The target is an SCP2 domain-containing protein from Methanomassiliicoccales, possibly just one domain of it, and the binder is a nanobody.

Target sequence: MTVRPQLEDTIAKFHKKVEKDAELKKELQGVTKKVNINLCTETYCFTLKDAKVEGFTEGLYDTSDIVIESDCQTVADLYSGKMKVMKAWALRKIRLKGSLEDVMKLRKFF

Starting nanobody: QVQLVESGGGLVQAGGSLRLSCAASGSISRFDSIGWYRQAPGKQRELVAVILRDGKGYYADSVEGRSTISSDNAKNTVYLQLSSLKPEDTAVYYCNAEKYTGSGTFREERYWGQGTQVTVSS

In silico complex, binder last:
């Protein structure tokens, strides 16, 4: 079992939010960022391009603009269903690393 | 600069309830999150509850089921209702507000209150 389904669900929710919010979509036009996700024993990566998550897959880019991290206890809680991604985000259990500008842009989606 | 002032703390018997208030000197609708932390003697500060811009609240496991966070934008105030209080809830409770600046100039703004003491006697 992995947290991949929850990540895919979060991506789908992000896309729906962008569809409903023209100002947010406009803010992300012309933006291309590589994102690595390091969740203890699981790794993923994707590219954010023009308000769309593309190329979501297992593994890591060699370099990325943003790294999303969480600790092993939080990942276990997500895996078991004790924790939802939005709760983990709200309670500061998910950490973003990158330039201040990139981190601040990504935080606005939650 | 925004000032945050907590109130509503005090001494309460186990099993009782308190409502903590966090009054802001400016509009709270500008913040991405407003939350409550607590720190007991000899312990690290821990997050208790947070309310996000959409009005949805999230709770640490230690208080889930017996706490409610809410906001009143007209009064620029965030509330934390605590019930079924336990001696381990004894701590100084701090209000925190955070804003992540959007396009143009990016900065993180964090504001903290001075805290209000909650003491739960057995």
């Amino acid at each position: 079992m992995t947290v991949r389904p929850q990540l895919e669900d979060t991506i789908a929710k992000f896309h729906k939010k962008v569809e409903k919010d023209a100002e947010l979509k406009k803010e992300l036009q012309g933006v291309t960022k590589k994102v690595n996700i390091n969740l203890c024993t699981e790794t993923y990566c994707f590219t954010l391009k023009d308000a769309k998550v593309e190329g979501f897959t297992e593994g890591l880019y060699d370099t990325s603009d943003i790294v999303i991290e969480s600790d092993c206890q939080t990942v276990a809680d997500l895996y078991s269903g004790k924790m939802k991604v939005m709760k983990a985000w709200a309670l500061r259990k998910i950490r973003l690393k990158g330039s201040l500008e990139d981190v601040m842009k990504l935080r606005k989606f939650f | 600069q925004v000032q945050l002032v907590e109130s509503g703390g005090g001494l309460v018997q186990a099993g009782g309830s308190l409502r903590l208030s966090c009054a802001a000197s400016g509009s709270i609708s500008r913040f991405d999150s407003i939350g409550w932390y607590r720190q007991a003697p000899g312990k690290q500060r821990e997050l208790v509850a947070v309310i996000l811009r959409d009005g949805k609240g999230y709770y640490a496991d230690s208080v889930e089921g017996r706490s409610t966070i809410s906001s009143d934008n007209a009064k620029n105030t965030v509330y934390l209702q605590l019930s079924s209080l336990k001696p381990e809830d004894t701590a100084v409770y701090y209000c925190n507000a955070e804003k992540y600046t959007g396009s143009g100039t990016f900065r993180e703004e964090r504001y903290w209150g001075q805290g209000t003491q909650v003491t739960v006697s057995s």

The site lies toward the target's C-terminus, where hydrophobic M86, A90, L91 and M104 sit on helices among positively charged K87, R92 and R107. Numbering runs sequentially along each chain, not by an antibody scheme, and mutations always belong to the binder. All structures and outcomes here come from computer prediction, not from experiment.

Round 1. In CDR3, binder R107 grazes target L100 and M104, and binder E108 grazes that same methionine. What do R107K and E108K do?

Result: Predicted binding is about the same, so the starting design remains the running best. Binder K107 still brushes target L100, while K108 brings a like charge near target R92. The original light contacts probably contribute little.

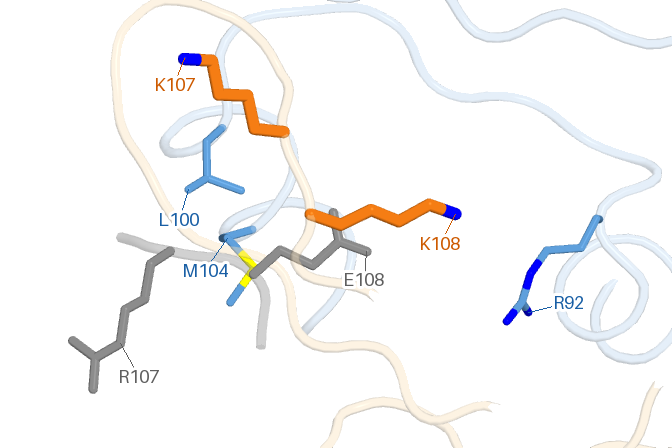
R107K and E108K, with old side chains gray, new ones orange, and target R92, L100 and M104 blue. Throughout, dashed lines are the polar contacts of just the one model drawn; the text goes by what most predictions agree on, which may be fewer bonds.

Round 2. In CDR2, Y58 rests against target M86, K87 and A90, while binder Y59 makes a backbone hydrogen bond to K87. How do Y58K and Y59R fare?

Result: The pair is predicted to weaken binding and is dropped. No reliable pose emerges, but positive charges may be unwelcome beside target K87.

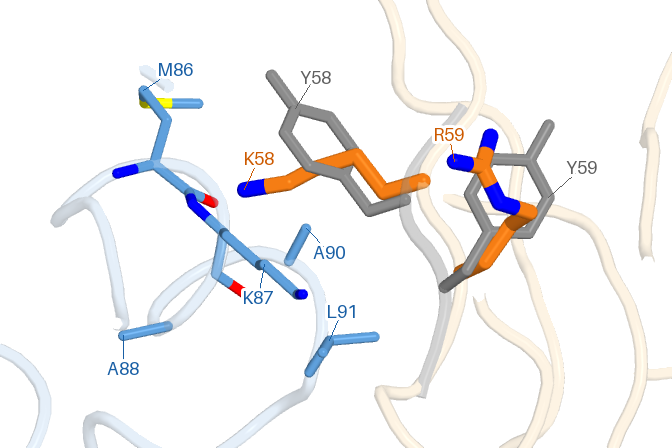
Y58K and Y59R overlaid on the earlier pose, near target M86, K87 and A90.

Round 3. In CDR3, E98 forms a salt bridge with target R92, T101 brushes target M104, and F106 brushes target L100. What follows from E98R, T101S and F106Y?

Result: The predicted effect is negative, and none is kept. The pose is uncertain. Reversing the charge opposite target R92 is a plausible cause, though it is not tested alone.

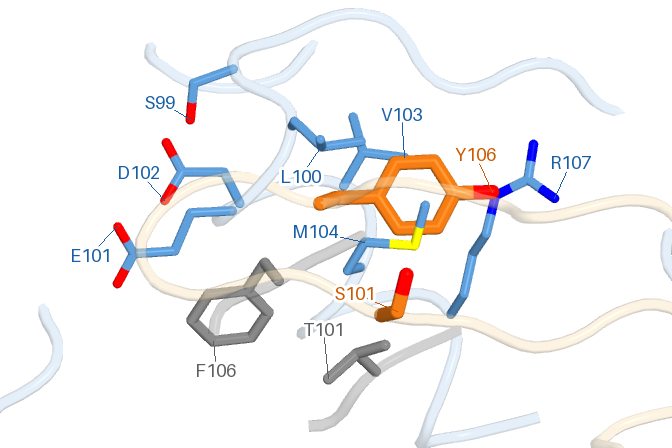
F106Y and T101S overlaid on the earlier pose, near target L100, V103 and M104.

Round 4. S33 in CDR1 hydrogen-bonds to target R92, and binder Y59 has its backbone bond to target K87. What about S33Y with Y59W?

Result: This variant is expected to be a weaker binder and is set aside. It cannot be placed reliably, though the larger rings may crowd the interface.

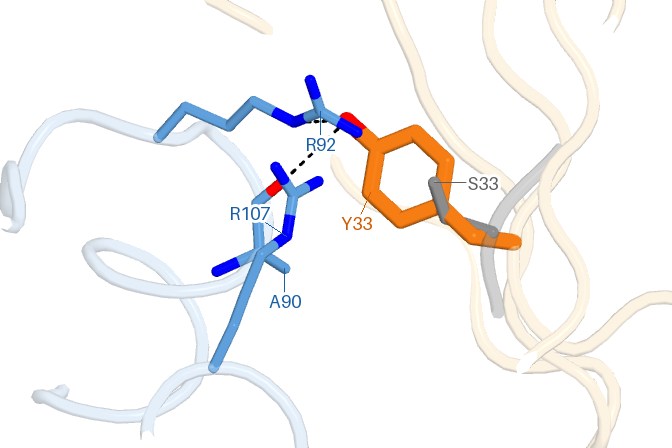
S33Y beside target A90, R92 and R107.

Round 5. Y59F removes a hydroxyl from the residue bonded to target K87, and T101L enlarges one that grazes target M104. What happens?

Result: Predicted binding hardly changes, and the running best stands. The pose is unsettled, but the hydroxyl seems dispensable, as would suit a backbone contact.

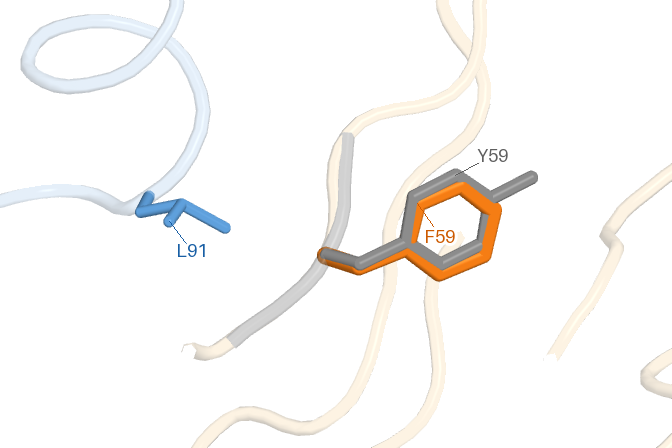
Y59F overlaid on the earlier pose, beside target L91.

Round 6. E98L and E108Y replace two CDR3 acids, the first paired with target R92 and the second just reaching target M104. What is the effect?

Result: The modelled interaction gets weaker, so both glutamates stay. There is no dependable pose, but as in round 3, losing the E98 salt bridge is a likely contributor.

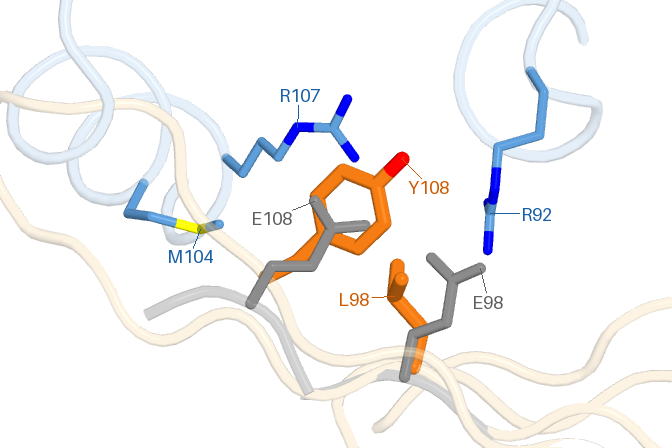
E98L and E108Y overlaid on the earlier pose, near target R92, M104 and R107.

Round 7. L52 in CDR2 lightly touches target M86 and A90, while S103 in CDR3 has no lasting contact. How do L52M and S103Q fare?

Result: The pair is predicted to strengthen binding and joins the running best. Binder M52 settles against target A90, while Q103 stays free. Binder F106 now packs against target L100 and forms a main-chain hydrogen bond with target G98, although binder R110 nears the like-charged target R95. Closer packing may explain the gain, but neither mutation is isolated.

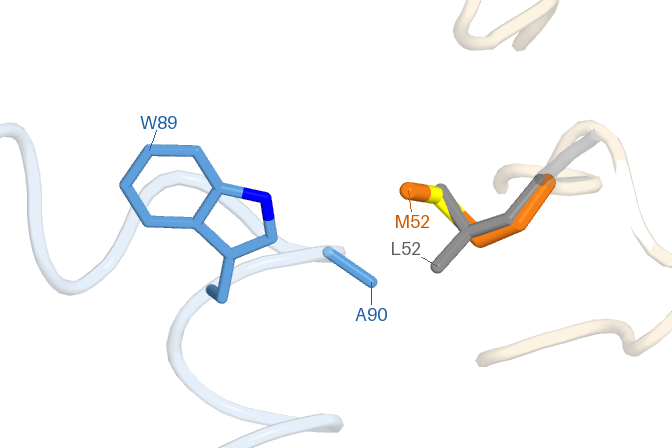
L52M near target W89 and A90, with the old binder overlaid on the new pose.

Round 8. Binder Q103 has no steady partner, and T105 in CDR3 skims target G98, S99 and L100. What do the reversion Q103S and the mutation T105E do?

Result: The modelled interaction gets stronger, and both are carried forward. E105 skims the same residues, but binder Y100 gains a hydrogen bond to target W89, and binder G104 bonds backbone to backbone with target L100. Binder S33 loses its bond to target R92. The benefit seems indirect, perhaps through a better-seated CDR3.

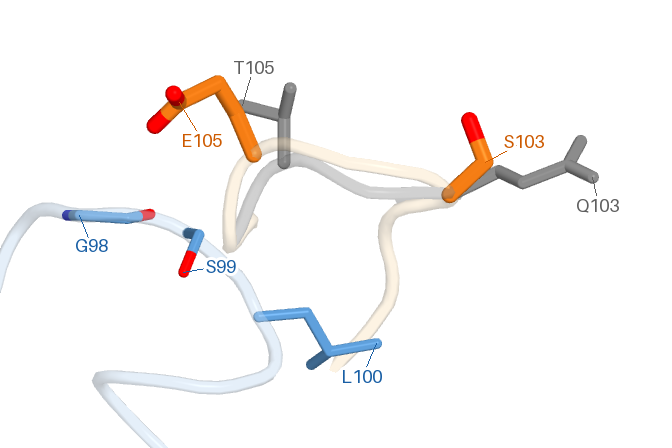
T105E and Q103S with target G98, S99 and L100.

Round 9. Binder Y59 now only grazes target K87 and L91, and binder E105 skims the target from G98 to L100. What comes of Y59S and E105G?

Result: The predicted effect is strongly negative, and both are discarded. S59 keeps the light contacts, but G105 makes none that last. The hydrogen-bond changes of round 8 reverse, and binder Y100 stops packing against target R107. This suggests that E105 helps shape the loop, though Y59S may share the blame.

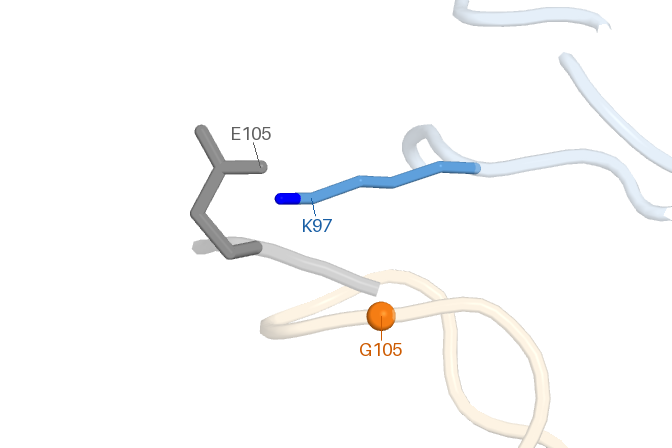
E105G near target K97, with the old binder overlaid on the new pose.

Round 10. R110 in CDR3 sits near the positive target R92 and R95, while binder Y59 brushes target K87 and L91. How do Y59K and R110Y perform?

Result: The variant is expected to be a much weaker binder and is dropped. Its pose is unreliable, but a lysine near target K87 might outweigh any relief from removing the arginine.

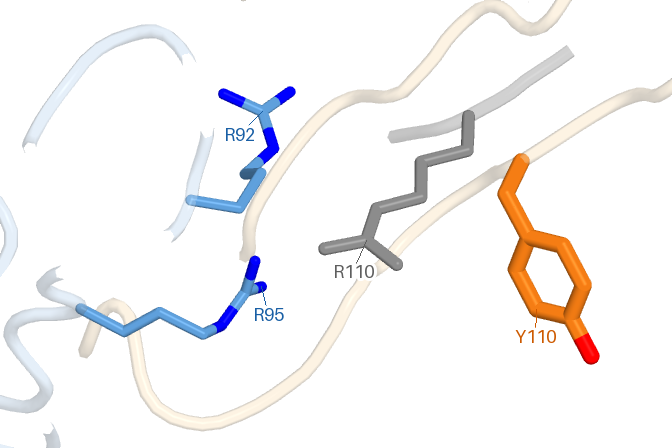
R110Y beside target R92 and R95.

Round 11. V50 in CDR2 just reaches target A90, binder Y59 grazes target K87 and L91, and binder R110 faces target R92 and R95. What do V50P, Y59L and R110H do?

Result: The predicted effect is positive, and all three enter the running best. P50 nestles against target A90 and L91, L59 keeps the light contacts, and H110 brushes target R92, against which framework L47 now packs. Snugger packing and less repulsion may both help.

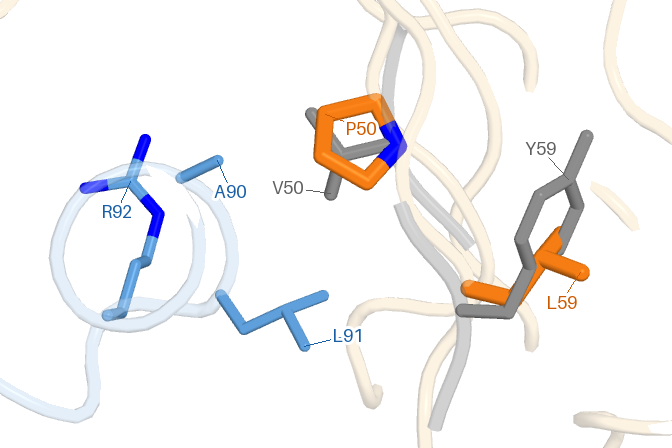
V50P and Y59L with target A90, L91 and R92.

Round 12. Binder Y58 lies across target M86, K87, A90 and L91, and binder T101 grazes target L100. What follows from Y58R and T101K?

Result: The modelled interaction gets far weaker, and neither is kept. No trustworthy pose is found. As in round 2, a flexible cation probably substitutes poorly for the ring on this largely hydrophobic patch.

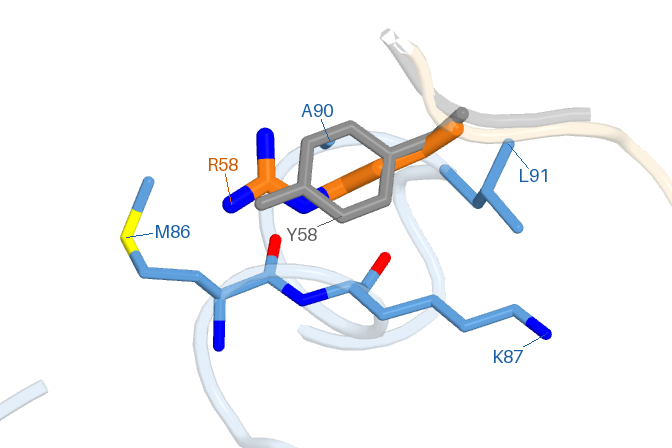
Y58R overlaid on the earlier pose, near target M86, K87, A90 and L91.

Round 13. Binder Y58 covers that same patch, while binder Y100 hydrogen-bonds to target W89 and packs against W89 and M104. How do Y58H and Y100F fare?

Result: They are predicted to weaken binding greatly and are rejected. H58 packs only against target M86 and A90, and F100 only against target W89. Binder G104 loses its backbone bond and binder E108 a salt bridge to target R95, while S33 regains its bond to target R92. Reduced packing at either ring could be responsible.

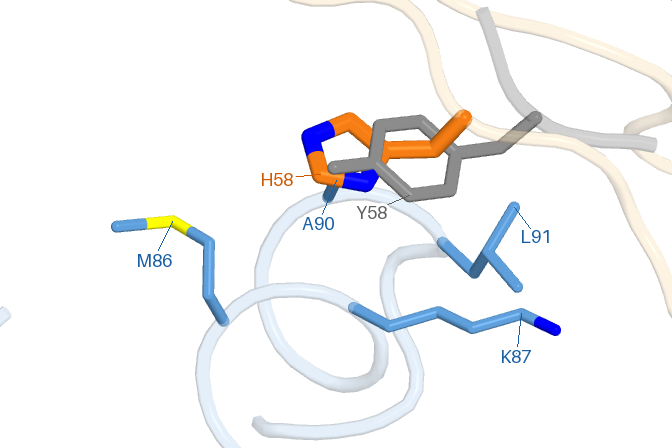
Y58H beside target M86, K87, A90 and L91.

Round 14. Binder Y100 contacts target W89 and M104, and binder E108 forms salt bridges with target R92 and R95. What if Y100F comes with E108V?

Result: The predicted effect is roughly neutral, leaving the running best unchanged. F100 keeps the packing without the hydrogen bond, and V108 has no lasting contact. These polar contacts appear dispensable, which points toward Y58H as the likelier problem in round 13.

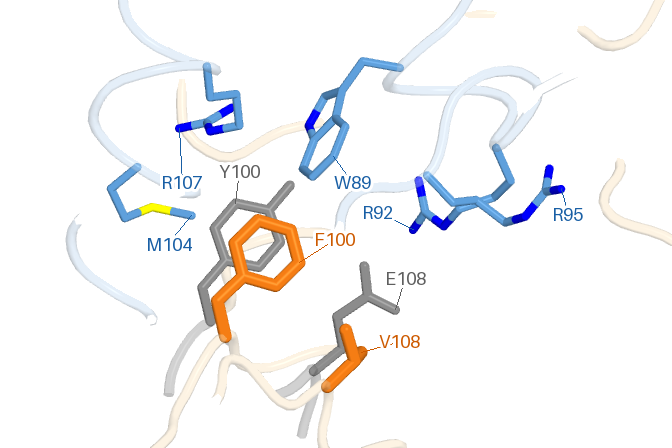
Y100F and E108V with target W89, R92, R95 and M104.

Round 15. Binder P50 sits against target A90 and L91, and G102 in CDR3 brushes target L100. What do P50I and G102W do?

Result: The variant is expected to be a far weaker binder and is not kept. With its pose uncertain, contacts offer no explanation, though either larger side chain could crowd the interface.

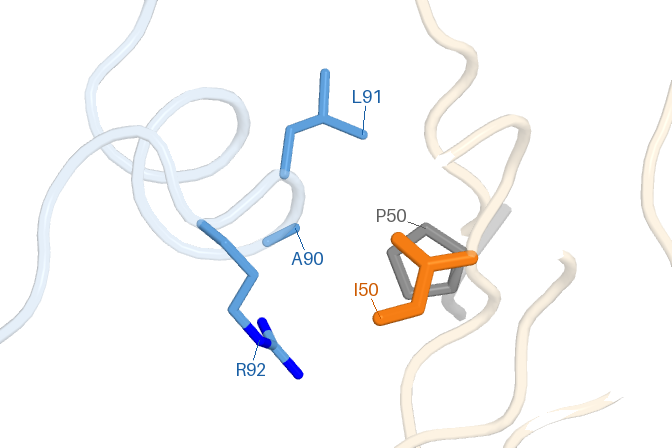
P50I beside target A90, L91 and R92.

Round 16. Binder G104 shares a backbone hydrogen bond with target L100, and binder Y100 meets target W89 and M104. What happens with Y100F and G104S?

Result: The modelled interaction gets weaker, so the running best stands. F100 retains the packing, but S104 merely skims target G98 and S99 without the backbone bond, and binder E108 loses its bridge to target R92. Since Y100F is tolerated in round 14, the loop may need glycine's flexibility.

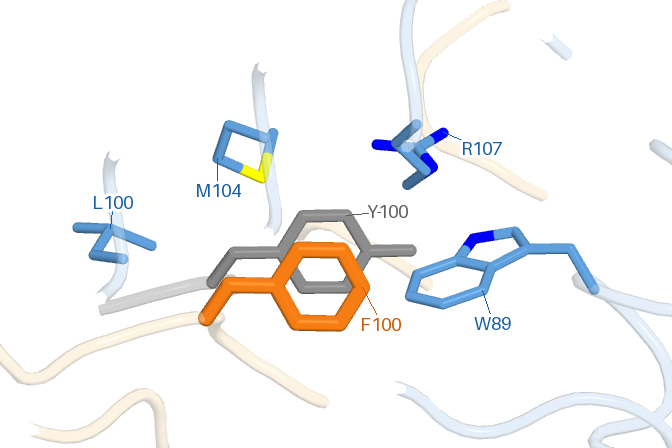
Y100F with target W89, L100, M104 and R107.

The best design overall comes from round 11. It carries V50P, L52M, Y59L, T105E and R110H, has a confidently modelled interface, and is expected to be a much stronger binder than the start.

Final nanobody: QVQLVESGGGLVQAGGSLRLSCAASGSISRFDSIGWYRQAPGKQRELVAPIMRDGKGYLADSVEGRSTISSDNAKNTVYLQLSSLKPEDTAVYYCNAEKYTGSGEFREEHYWGQGTQVTVSS

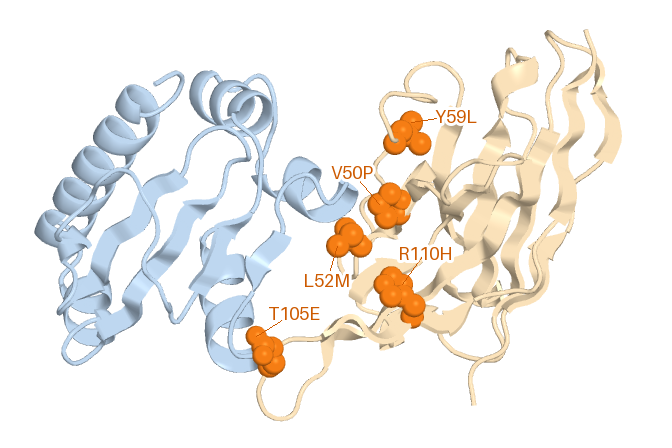
The final complex, with the target pale blue, the binder pale orange and side chains changed from the start as orange spheres.

The predictions favor hydrophobic cover for the target's helical patch around A90 and L91, supplied by binder L47, P50, M52 and the ring of Y58. They also favor acidic partners for the target's charges, with binder E98 at target R92 and binder E64 at target K87, although E108 appears replaceable. In CDR3, they favor aromatic rings at 100 and 106 against target W89 and M104, with binder G104 and E105 in a loop that makes backbone bonds to target G98 and L100.

Judging from combined mutations, the changes to avoid in the binder are positive charges at 58, 59 or 98, a smaller ring at 58, bulky aromatics at 33 or 102, and anything that loosens the backbone pairing of CDR3 with the target.